The target was a phage antirepressor N-terminal domain-containing protein from Bacillaceae, possibly just one domain of it.

Target sequence: MTKQTIVDVPEQKVVAVEKQLVNFNGAEIMAVKANDEKIYVGVKWVCKGIGLSADQMRNERRKIQSDLVLNKGGSNLTLPTNSGIQEVLCIELNYLPLWLAKISITPNMRSNQ

Starting nanobody, numbered sequentially along the chain like the target: QVQLQESGGGLVQAGGSLRLSCAVSGSILRIYYMGWYRQAPGKQREFVASILGVSSTDYRDSVKGRFTISRDNAKNTVYLQMNSLKPEDTAVYYCNALVSIGRSRYNVGEYWGQGTQVTVSS

Predicted starting complex, target first:
């Protein structure tokens, strides 16, 4: 009955498998395809691209993780960075328009590109 | 059970070339990511080059144009072609991989090789 096969249990992970350029609002953005076949964008990179401050970026990360609708599209993906393999907060491409609309209502920093 | 084996290190004069190999063995379903890192004595390990999937490559700025990463899916092997080598490239080079194990593409492990020494003399 007793088995020794439980020693090496791999973790279930969503990982980036390919970089992909996607069109969003007339612009190309860098996204990743994951091993779940979905397309994601990095939350930090979107925030920097639209000019959010460090405090605003912190608030947006919290919103994605706590909002009852947005958190369904948010995920920590395993992907390579300059510091090695890291978990990075990402949002599914399909949820990006909803997230950006909530930013535009609250902060009035930039016109939509 | 998954093992990464580096080879191709050695001693070379400045301006010379080496090709490192990293072969992945064991019961794997798919290799998602392969990367090369290096560590010189007394320094922290640093990123050198990577390939995500089949063609998404990235390089440390100081090696861009001199080093080329490629993979051979039939052999589960990744290569680092190192040209125009400089003494500052002297280090132990480690390969790193993210691979899926067993029958599920979601069962993912991160693995490291044991390292191969590259020494570039002036």
């Amino acid at each position: 009955m007793t088995k020794q096969t439980i020693v090496d249990v791999p973790e279930q992970k969503v990982v980036a498998v390919e970089k992909q350029l996607v069109n969003f609002n007339g612009a190309e953005i860098m996204a990743v395809k994951a091993n779940d076949e979905k397309i994601y964008v990095g939350v930090k990179w979107v925030c920097k691209g639209i000019g959010l401050s460090a405090d605003q970026m912190r608030n947006e990360r919290r919103k994605i993780q706590s909002d009852l609708v947005l958190n369904k599209g948010g995920s920590n993906l395993t992907l390579p960075t300059n510091s090695g393999i890291q978990e990075v907060l990402c949002i599914e491409l399909n949820y990006l328009p909803l997230w950006l609309a909530k930013i535009s209502i609250t902060p009035n920093m930039r016109s939509n590109q | 059970q998954v093992q990464l084996q580096e080879s191709g290190g050695g001693l070379v004069q400045a301006g010379g070339s080496l090709r490192l190999s990293c072969a992945v063995s064991g019961s794997i379903l798919r290799i998602y990511y392969m990367g090369w890192y290096r560590q010189a004595p007394g320094k922290q390990r640093e990123f050198v080059a990577s390939i995500l999937g089949v063609s998404s490559t990235d390089y440390r700025d100081s090696v861009k144009g001199r080093f080329t990463i490629s993979r051979d899916n039939a052999k589960n092997t990744v290569y680092l072609q190192m040209n125009s080598l400089k003494p500052e490239d002297t280090a132990v080079y480690y390969c790193n991989a993210l691979v899926s194990i067993g029958r599920s593409r979601y069962n993912v492990g991160e693995y490291w090789g044991q390292g191969t020494q590259v020494t570039v003399s002036s």

All structures and binding effects described here are computational predictions; none was measured in a laboratory.

The first mutant, Y32N+I101Y, was predicted to bind far worse than the starting nanobody, which remained the reference. In CDR1, Y32 had rested against target V15, V17 and N35, while I101 in CDR3 had touched target P10. The mutant could not be placed reliably on the target. A small, polar asparagine is probably a poor cover for two valines, but the bulkier residue at 101 may also have contributed.

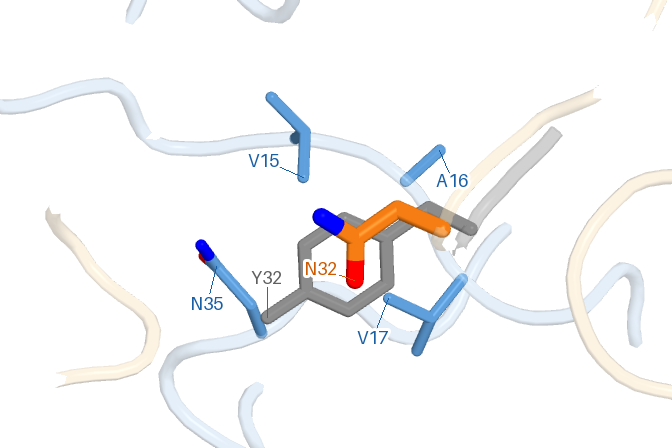
Y32N near target V15, V17 and N35, with the old side chain gray, the new one orange and target residues blue. Throughout, dashed lines are the polar contacts of just the one model drawn; some don't hold up in repeat predictions, and the text doesn't count them.

With D58Y+Y106H, computed binding went up. D58 in CDR2 had only grazed target N82, whereas Y58 lay against target K19, P80 and T81. An aromatic ring suits both a proline and the hydrocarbon stem of a lysine. In CDR3, H106 kept the tyrosine's backbone hydrogen bond to target K13 and its contacts with N35 and D36. Elsewhere, framework Y37 gained a hydrogen bond to the backbone of target I85 and framework F47 met target N82 and S83, while binder E110 left I85. This mutant became the reference.

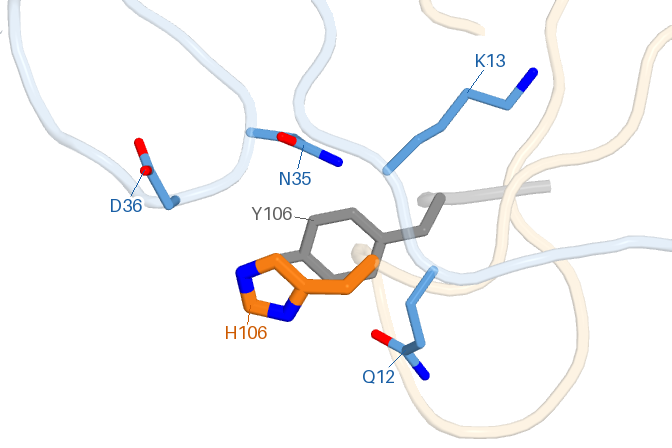
Y106H beside target Q12, K13, N35 and D36.

G53S+S56R sent computed binding sharply down. These CDR2 residues had been at the edge of contact, G53 with target V17 and S56 with target K19, and no dependable complex emerged after the change. Arginine may have been repelled by the lysine, or the loop may have needed glycine's backbone freedom.

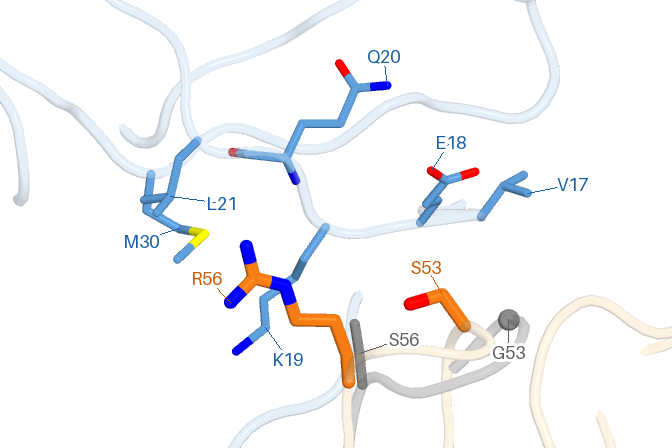
G53S+S56R laid onto the reference pose, near target V17, E18, K19 and Q20.

Y32Q+G53V was also predicted to bind far worse, with no trustworthy placement. It removed the ring that covered target V15, V17 and N35 and put a branched side chain where glycine had skimmed V17. Both positions had now appeared in two damaging pairs, though neither had been changed alone.

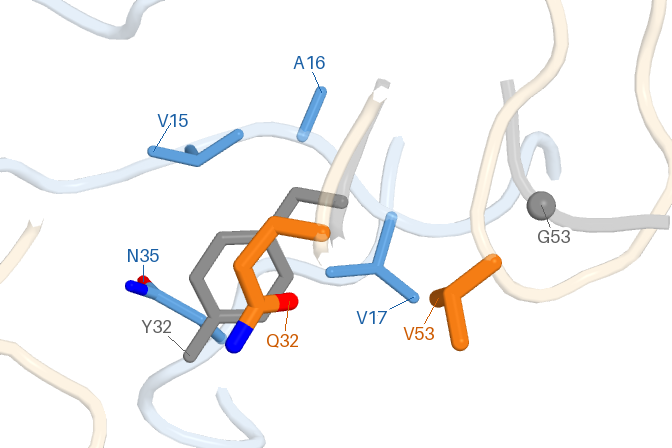
Y32Q+G53V beside target V15, A16, V17 and N35.

For L52F+V108H, computed binding dropped steeply. L52 in CDR2 had nestled among target A16, V17, E18 and P80. V108 in CDR3 had touched target K13 and V15 while forming a backbone hydrogen bond with E11. The mutant's position was uncertain, and a plausible reading is that at least one of these compact aliphatic residues occupied a space unsuited to a ring.

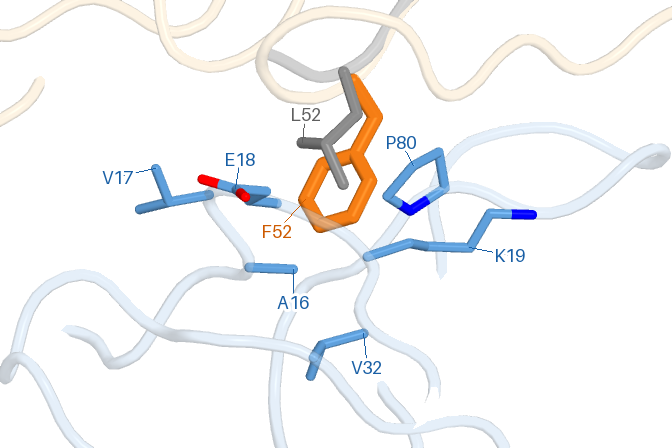
L52F laid onto the reference pose, among target A16, V17, E18 and P80.

H106Y+E110K left computed binding about the same, and the reference was kept. The restored Y106 made the same contacts as histidine with target K13, N35 and D36. K110 settled against target D8, which glutamate had hardly reached, but the complementary charge brought no net benefit. Since reverting 106 changed so little, Y58 was the likelier source of the earlier gain, unless the two mutations here offset each other.

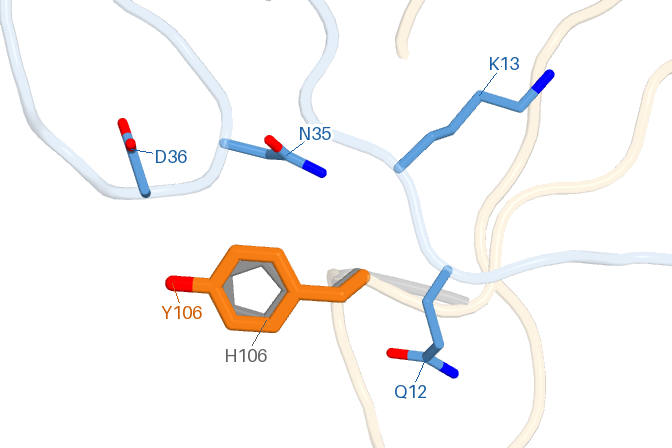
H106Y beside target Q12, K13, N35 and D36.

S56D+N107T was predicted to bind better. Where serine had only brushed target K19, D56 lay against it and hydrogen-bonded to its backbone, placing a negative charge near the lysine. In CDR3, T107 kept asparagine's contact with target P10 and added a hydrogen bond to Q12. Threonine offers both a methyl group and a hydroxyl, a sensible match for neighboring proline and glutamine. Either mutation could have supplied the gain, and both were carried into the new reference.

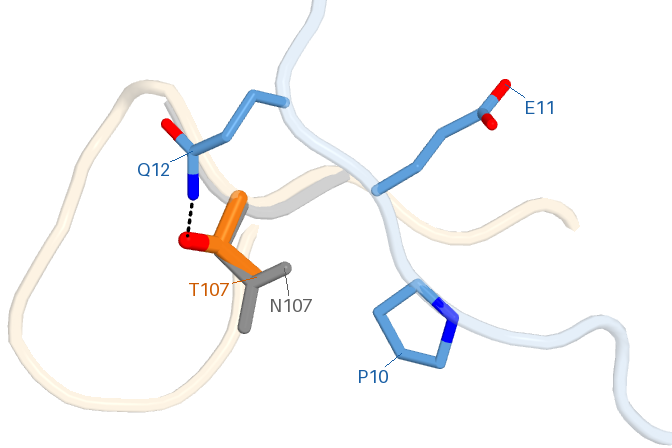
N107T beside target P10, E11 and Q12.

Computed binding went down with R30V+S50F. R30 in CDR1 had faintly touched target V17, and valine found no lasting partner. In CDR2, the slight contact of S50 with target P80 gave way to F50 leaning on I85. Binder L98 shifted from I85 to target V15, and L52 lost target A16. Binder Y33 gained target T78 and H106 regained N35, yet the pair was discarded. The large ring may have displaced its neighbors more than it added to them.

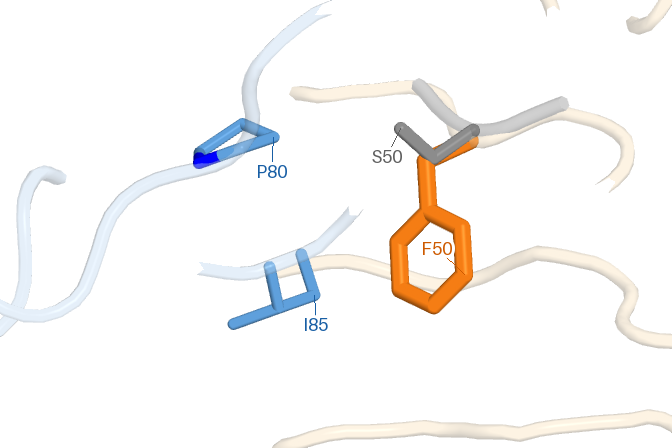
S50F beside target P80 and I85.

H106R+G109K made no appreciable difference to computed binding and was not retained. R106 preserved the backbone hydrogen bond to target K13 but lost histidine's contact with D36. K109 formed a salt bridge with target D8, where glycine had merely skirted P10, and binder L98 moved from target I85 to V15. The salt bridge may have balanced the lost contact, or been worth little, as exposed charge pairs often are.

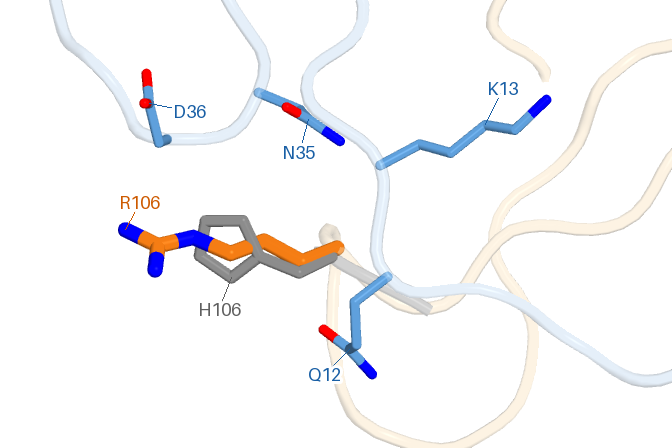
H106R near target Q12, K13, N35 and D36.

L98P+H106R was predicted to bind far worse. L98 in CDR3 had lain against target I85, and H106 had engaged target K13 and D36, but the mutant yielded no credible complex. Proline restricts the backbone and removes an amide hydrogen, so it might have reshaped the loop in a way that R106 could not accommodate. The contacts could not establish the cause.

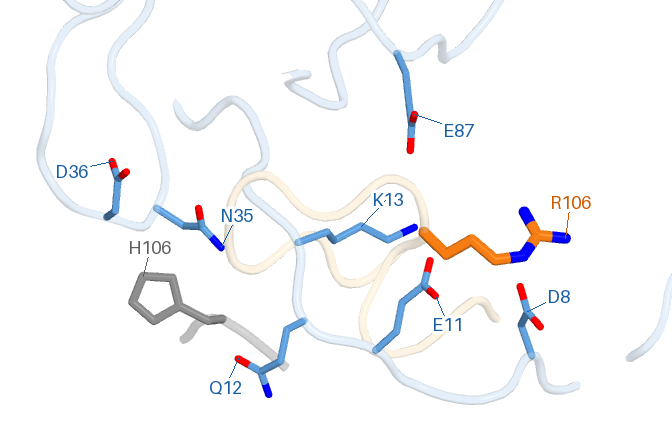
H106R laid onto the reference pose, near target Q12, K13, N35 and D36.

I101Y+G109N lowered computed binding. Tyrosine failed to keep the contact that I101 had made with target P10, and N109, like glycine, only grazed that proline. Binder L98 picked up target V15, which did not compensate. Both mutants containing I101Y had fared poorly, suggesting that the ring fitted this spot less well than isoleucine.

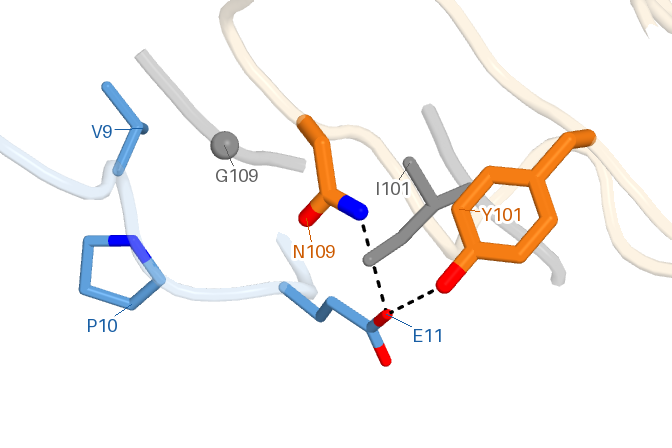
I101Y+G109N near target V9, P10 and E11.

A large fall in computed binding followed S50R+Y59L, and the binding mode was left unresolved. S50 had sat just within reach of target P80, while Y59 in CDR2 had formed a backbone hydrogen bond with target N82. Leucine could in principle make the same backbone bond, so suspicion fell more on the long, charged arginine beside nonpolar target P80 and I85. As with S50F, however, a second mutation clouded the interpretation.

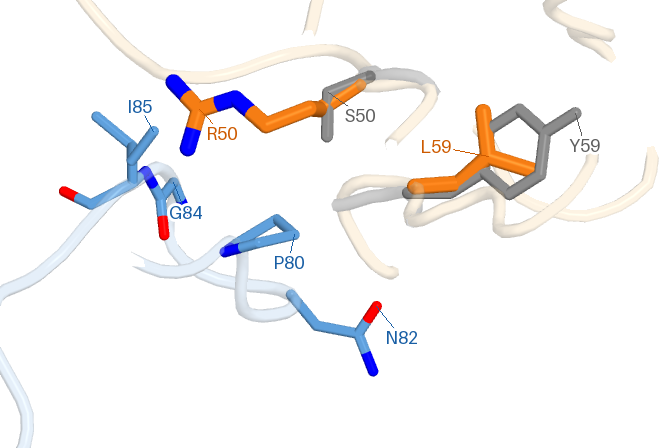
S50R+Y59L laid onto the reference pose, near target P80, N82, G84 and I85.

Y58D+Y111H was predicted to bind much worse. In the reference, Y58 hydrogen-bonded to target K19 and covered K19, P80 and T81, while Y111 in CDR3 rested on target V7. With both tyrosines replaced, no reliable arrangement was found. The smaller, more polar replacements presumably buried less of these two separate patches.

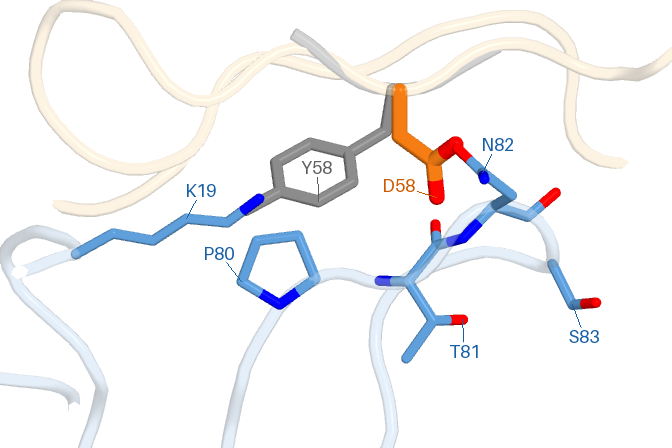
Y58D laid onto the reference pose, near target K19, P80, T81 and N82.

Under Y58E+H106Y, computed binding went down. E58 formed a salt bridge with target K19, touched P80, T81 and N82, and hydrogen-bonded to the N82 backbone, although binder Y59 lost its own bond to N82. Y106 retained the backbone bond to target K13 and touched N35 as well as D36. Because H106Y had appeared harmless earlier, position 58 was the likelier cause. Glutamate's many contacts apparently did not replace a broad aromatic face.

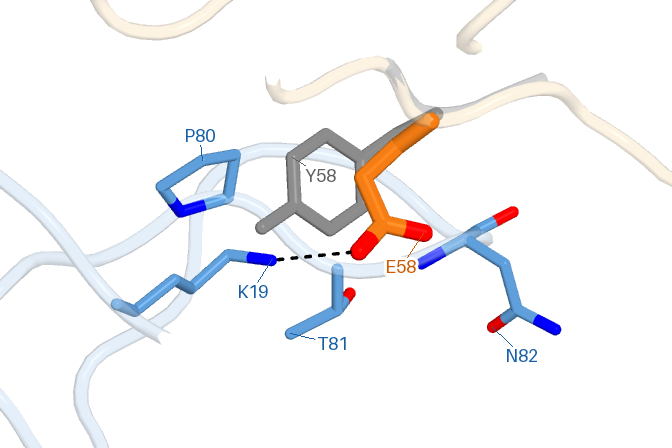
Y58E beside target K19, P80, T81 and N82.

Y32K+Y59W was predicted to bind worse, and the nanobody adopted a different pose. The contacts of Y32 with target V15, V17 and N35 disappeared, as did the backbone bond from Y59 to target N82. Instead, K32 just reached target A101 and W59 just reached target N94. Every polar or charged replacement of Y32 had now accompanied a setback, consistent with that ring helping to fix the nanobody's position.

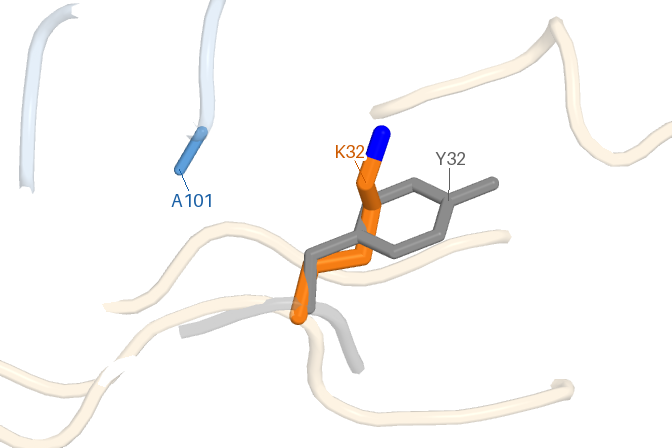
Y32K near target A101, with the old binder laid onto the new pose.

Computed binding fell heavily with Y58D+G109K. The mutant gave up the ring that engaged target K19, P80 and T81, added a lysine near target P10, and could not be positioned with confidence. G109K had been tolerated in another pair, so the evidence again pointed toward Y58. The starting nanobody had managed with D58, however, so the contacts did not fully explain the size of the loss.

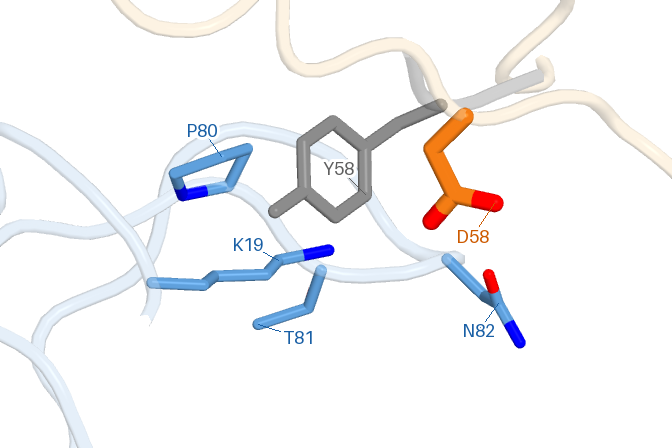
Y58D near target K19, P80, T81 and N82.

With L29F+L98P, computed binding went up, and this mutant became the reference. Neither leucine nor phenylalanine at CDR1 position 29 held a persistent contact, and P98 gave up leucine's contact with target I85. The changes appeared elsewhere: binder Y33 gained target V15 and T78, and S50 settled against target P80. Meanwhile, Y37 lost its hydrogen bond to target I85, F47 left target S83, and I101 left target P10. The benefit was probably indirect, through a reseating of the loops. L98P had accompanied a large loss when paired with H106R, so its effect seemed to depend on its partner, and neither mutation could be credited alone.

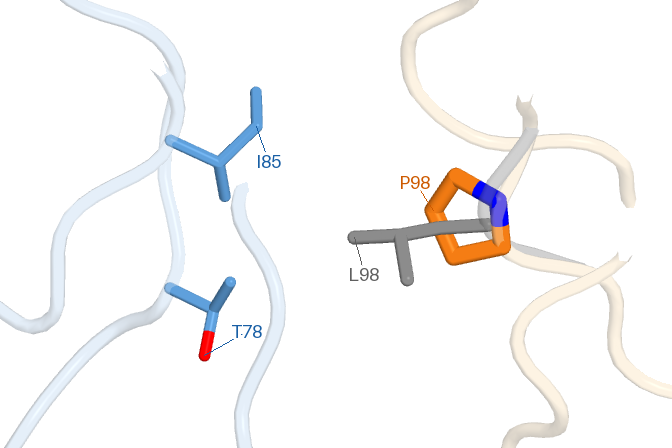
L98P near target T78 and I85.

Y59T+E110N was predicted to bind far worse, with no settled pose. Y59 had maintained its backbone bond to target N82, and in this reference E110 formed both a backbone hydrogen bond with target D8 and a salt bridge with K13. Neutral asparagine could not reproduce that charge pair, though the tolerance of E110K on an earlier reference cautioned against blaming charge alone. Y59 had been replaced in three unfavorable pairs, hinting that its side chain supported the local backbone.

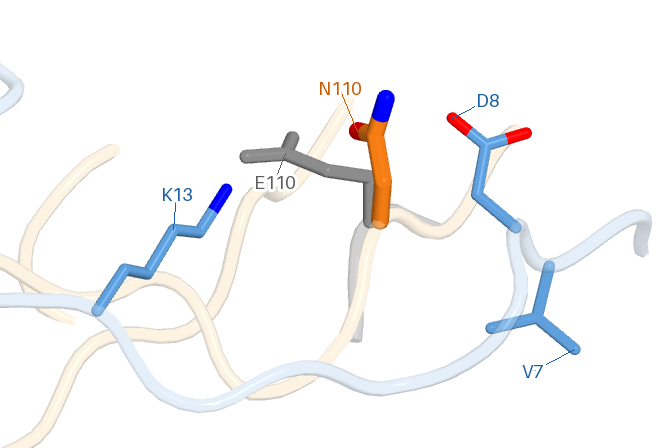
E110N laid onto the reference pose, near target V7, D8 and K13.

S55D+G109K left computed binding essentially unchanged and was not adopted. Position 55 in CDR2 stayed out of regular contact as either serine or aspartate. K109 rested on target P10, where glycine had lightly brushed V7, D8 and P10, but the firmer contact brought no evident advantage.

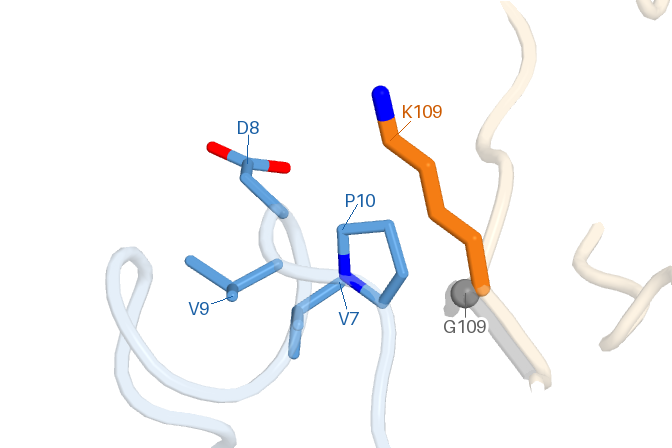
G109K beside target V7, D8, V9 and P10.

The best design overall carried L29F+S56D+D58Y+L98P+Y106H+N107T. It was predicted to bind far better than the starting nanobody, with moderate confidence in the modelled interface.

Final sequence: QVQLQESGGGLVQAGGSLRLSCAVSGSIFRIYYMGWYRQAPGKQREFVASILGVSDTYYRDSVKGRFTISRDNAKNTVYLQMNSLKPEDTAVYYCNAPVSIGRSRHTVGEYWGQGTQVTVSS

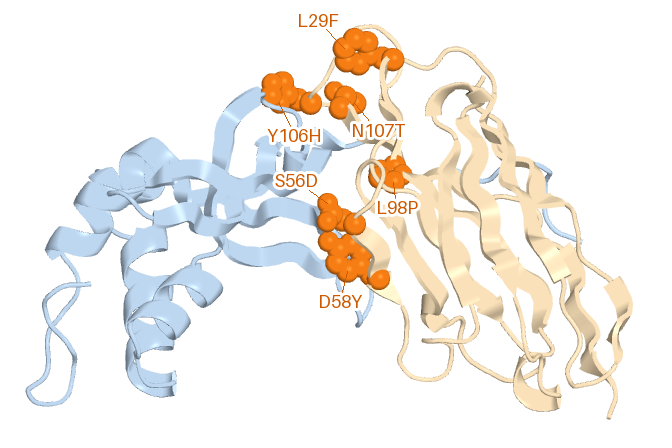
The whole final complex, with the target pale blue, the binder pale orange and side chains that differ from the start shown as orange spheres.

The predictions favored a binder that followed the target's N-terminal segment with backbone hydrogen bonds, from binder L4 to target T5, W112 to I6, E110 to D8, V108 to E11 and H106 to K13. Along this stretch, Y111 covered target T5 and V7, a small hydroxyl-bearing T107 served target P10 and Q12, and E110 paired with target K13. Position 106 accepted histidine or tyrosine, consistent with a mainly backbone role.

Beside this, the predictions favored nonpolar cover for the target's valines and P80. That meant tyrosine at 32 over target V15 and V17, Y33 across target V15, T78, P80 and I85, and compact aliphatic residues at 52 and 108. The best-supported preference was tyrosine at 58, against target P80, T81 and N82 and hydrogen-bonded to K19, with an acidic D56 next to that lysine and Y59 holding the backbone bond to N82.

Although every mutation was tested in a pair, the computed outcomes argued against polar replacements for Y32, acids at 58, bulky residues at 50, rings at 52, 101 or 108, arginine at 56, and replacing G53 or Y59. Lysines placed near target D8 offered no predicted gain, and proline at 98 was favored only alongside F29.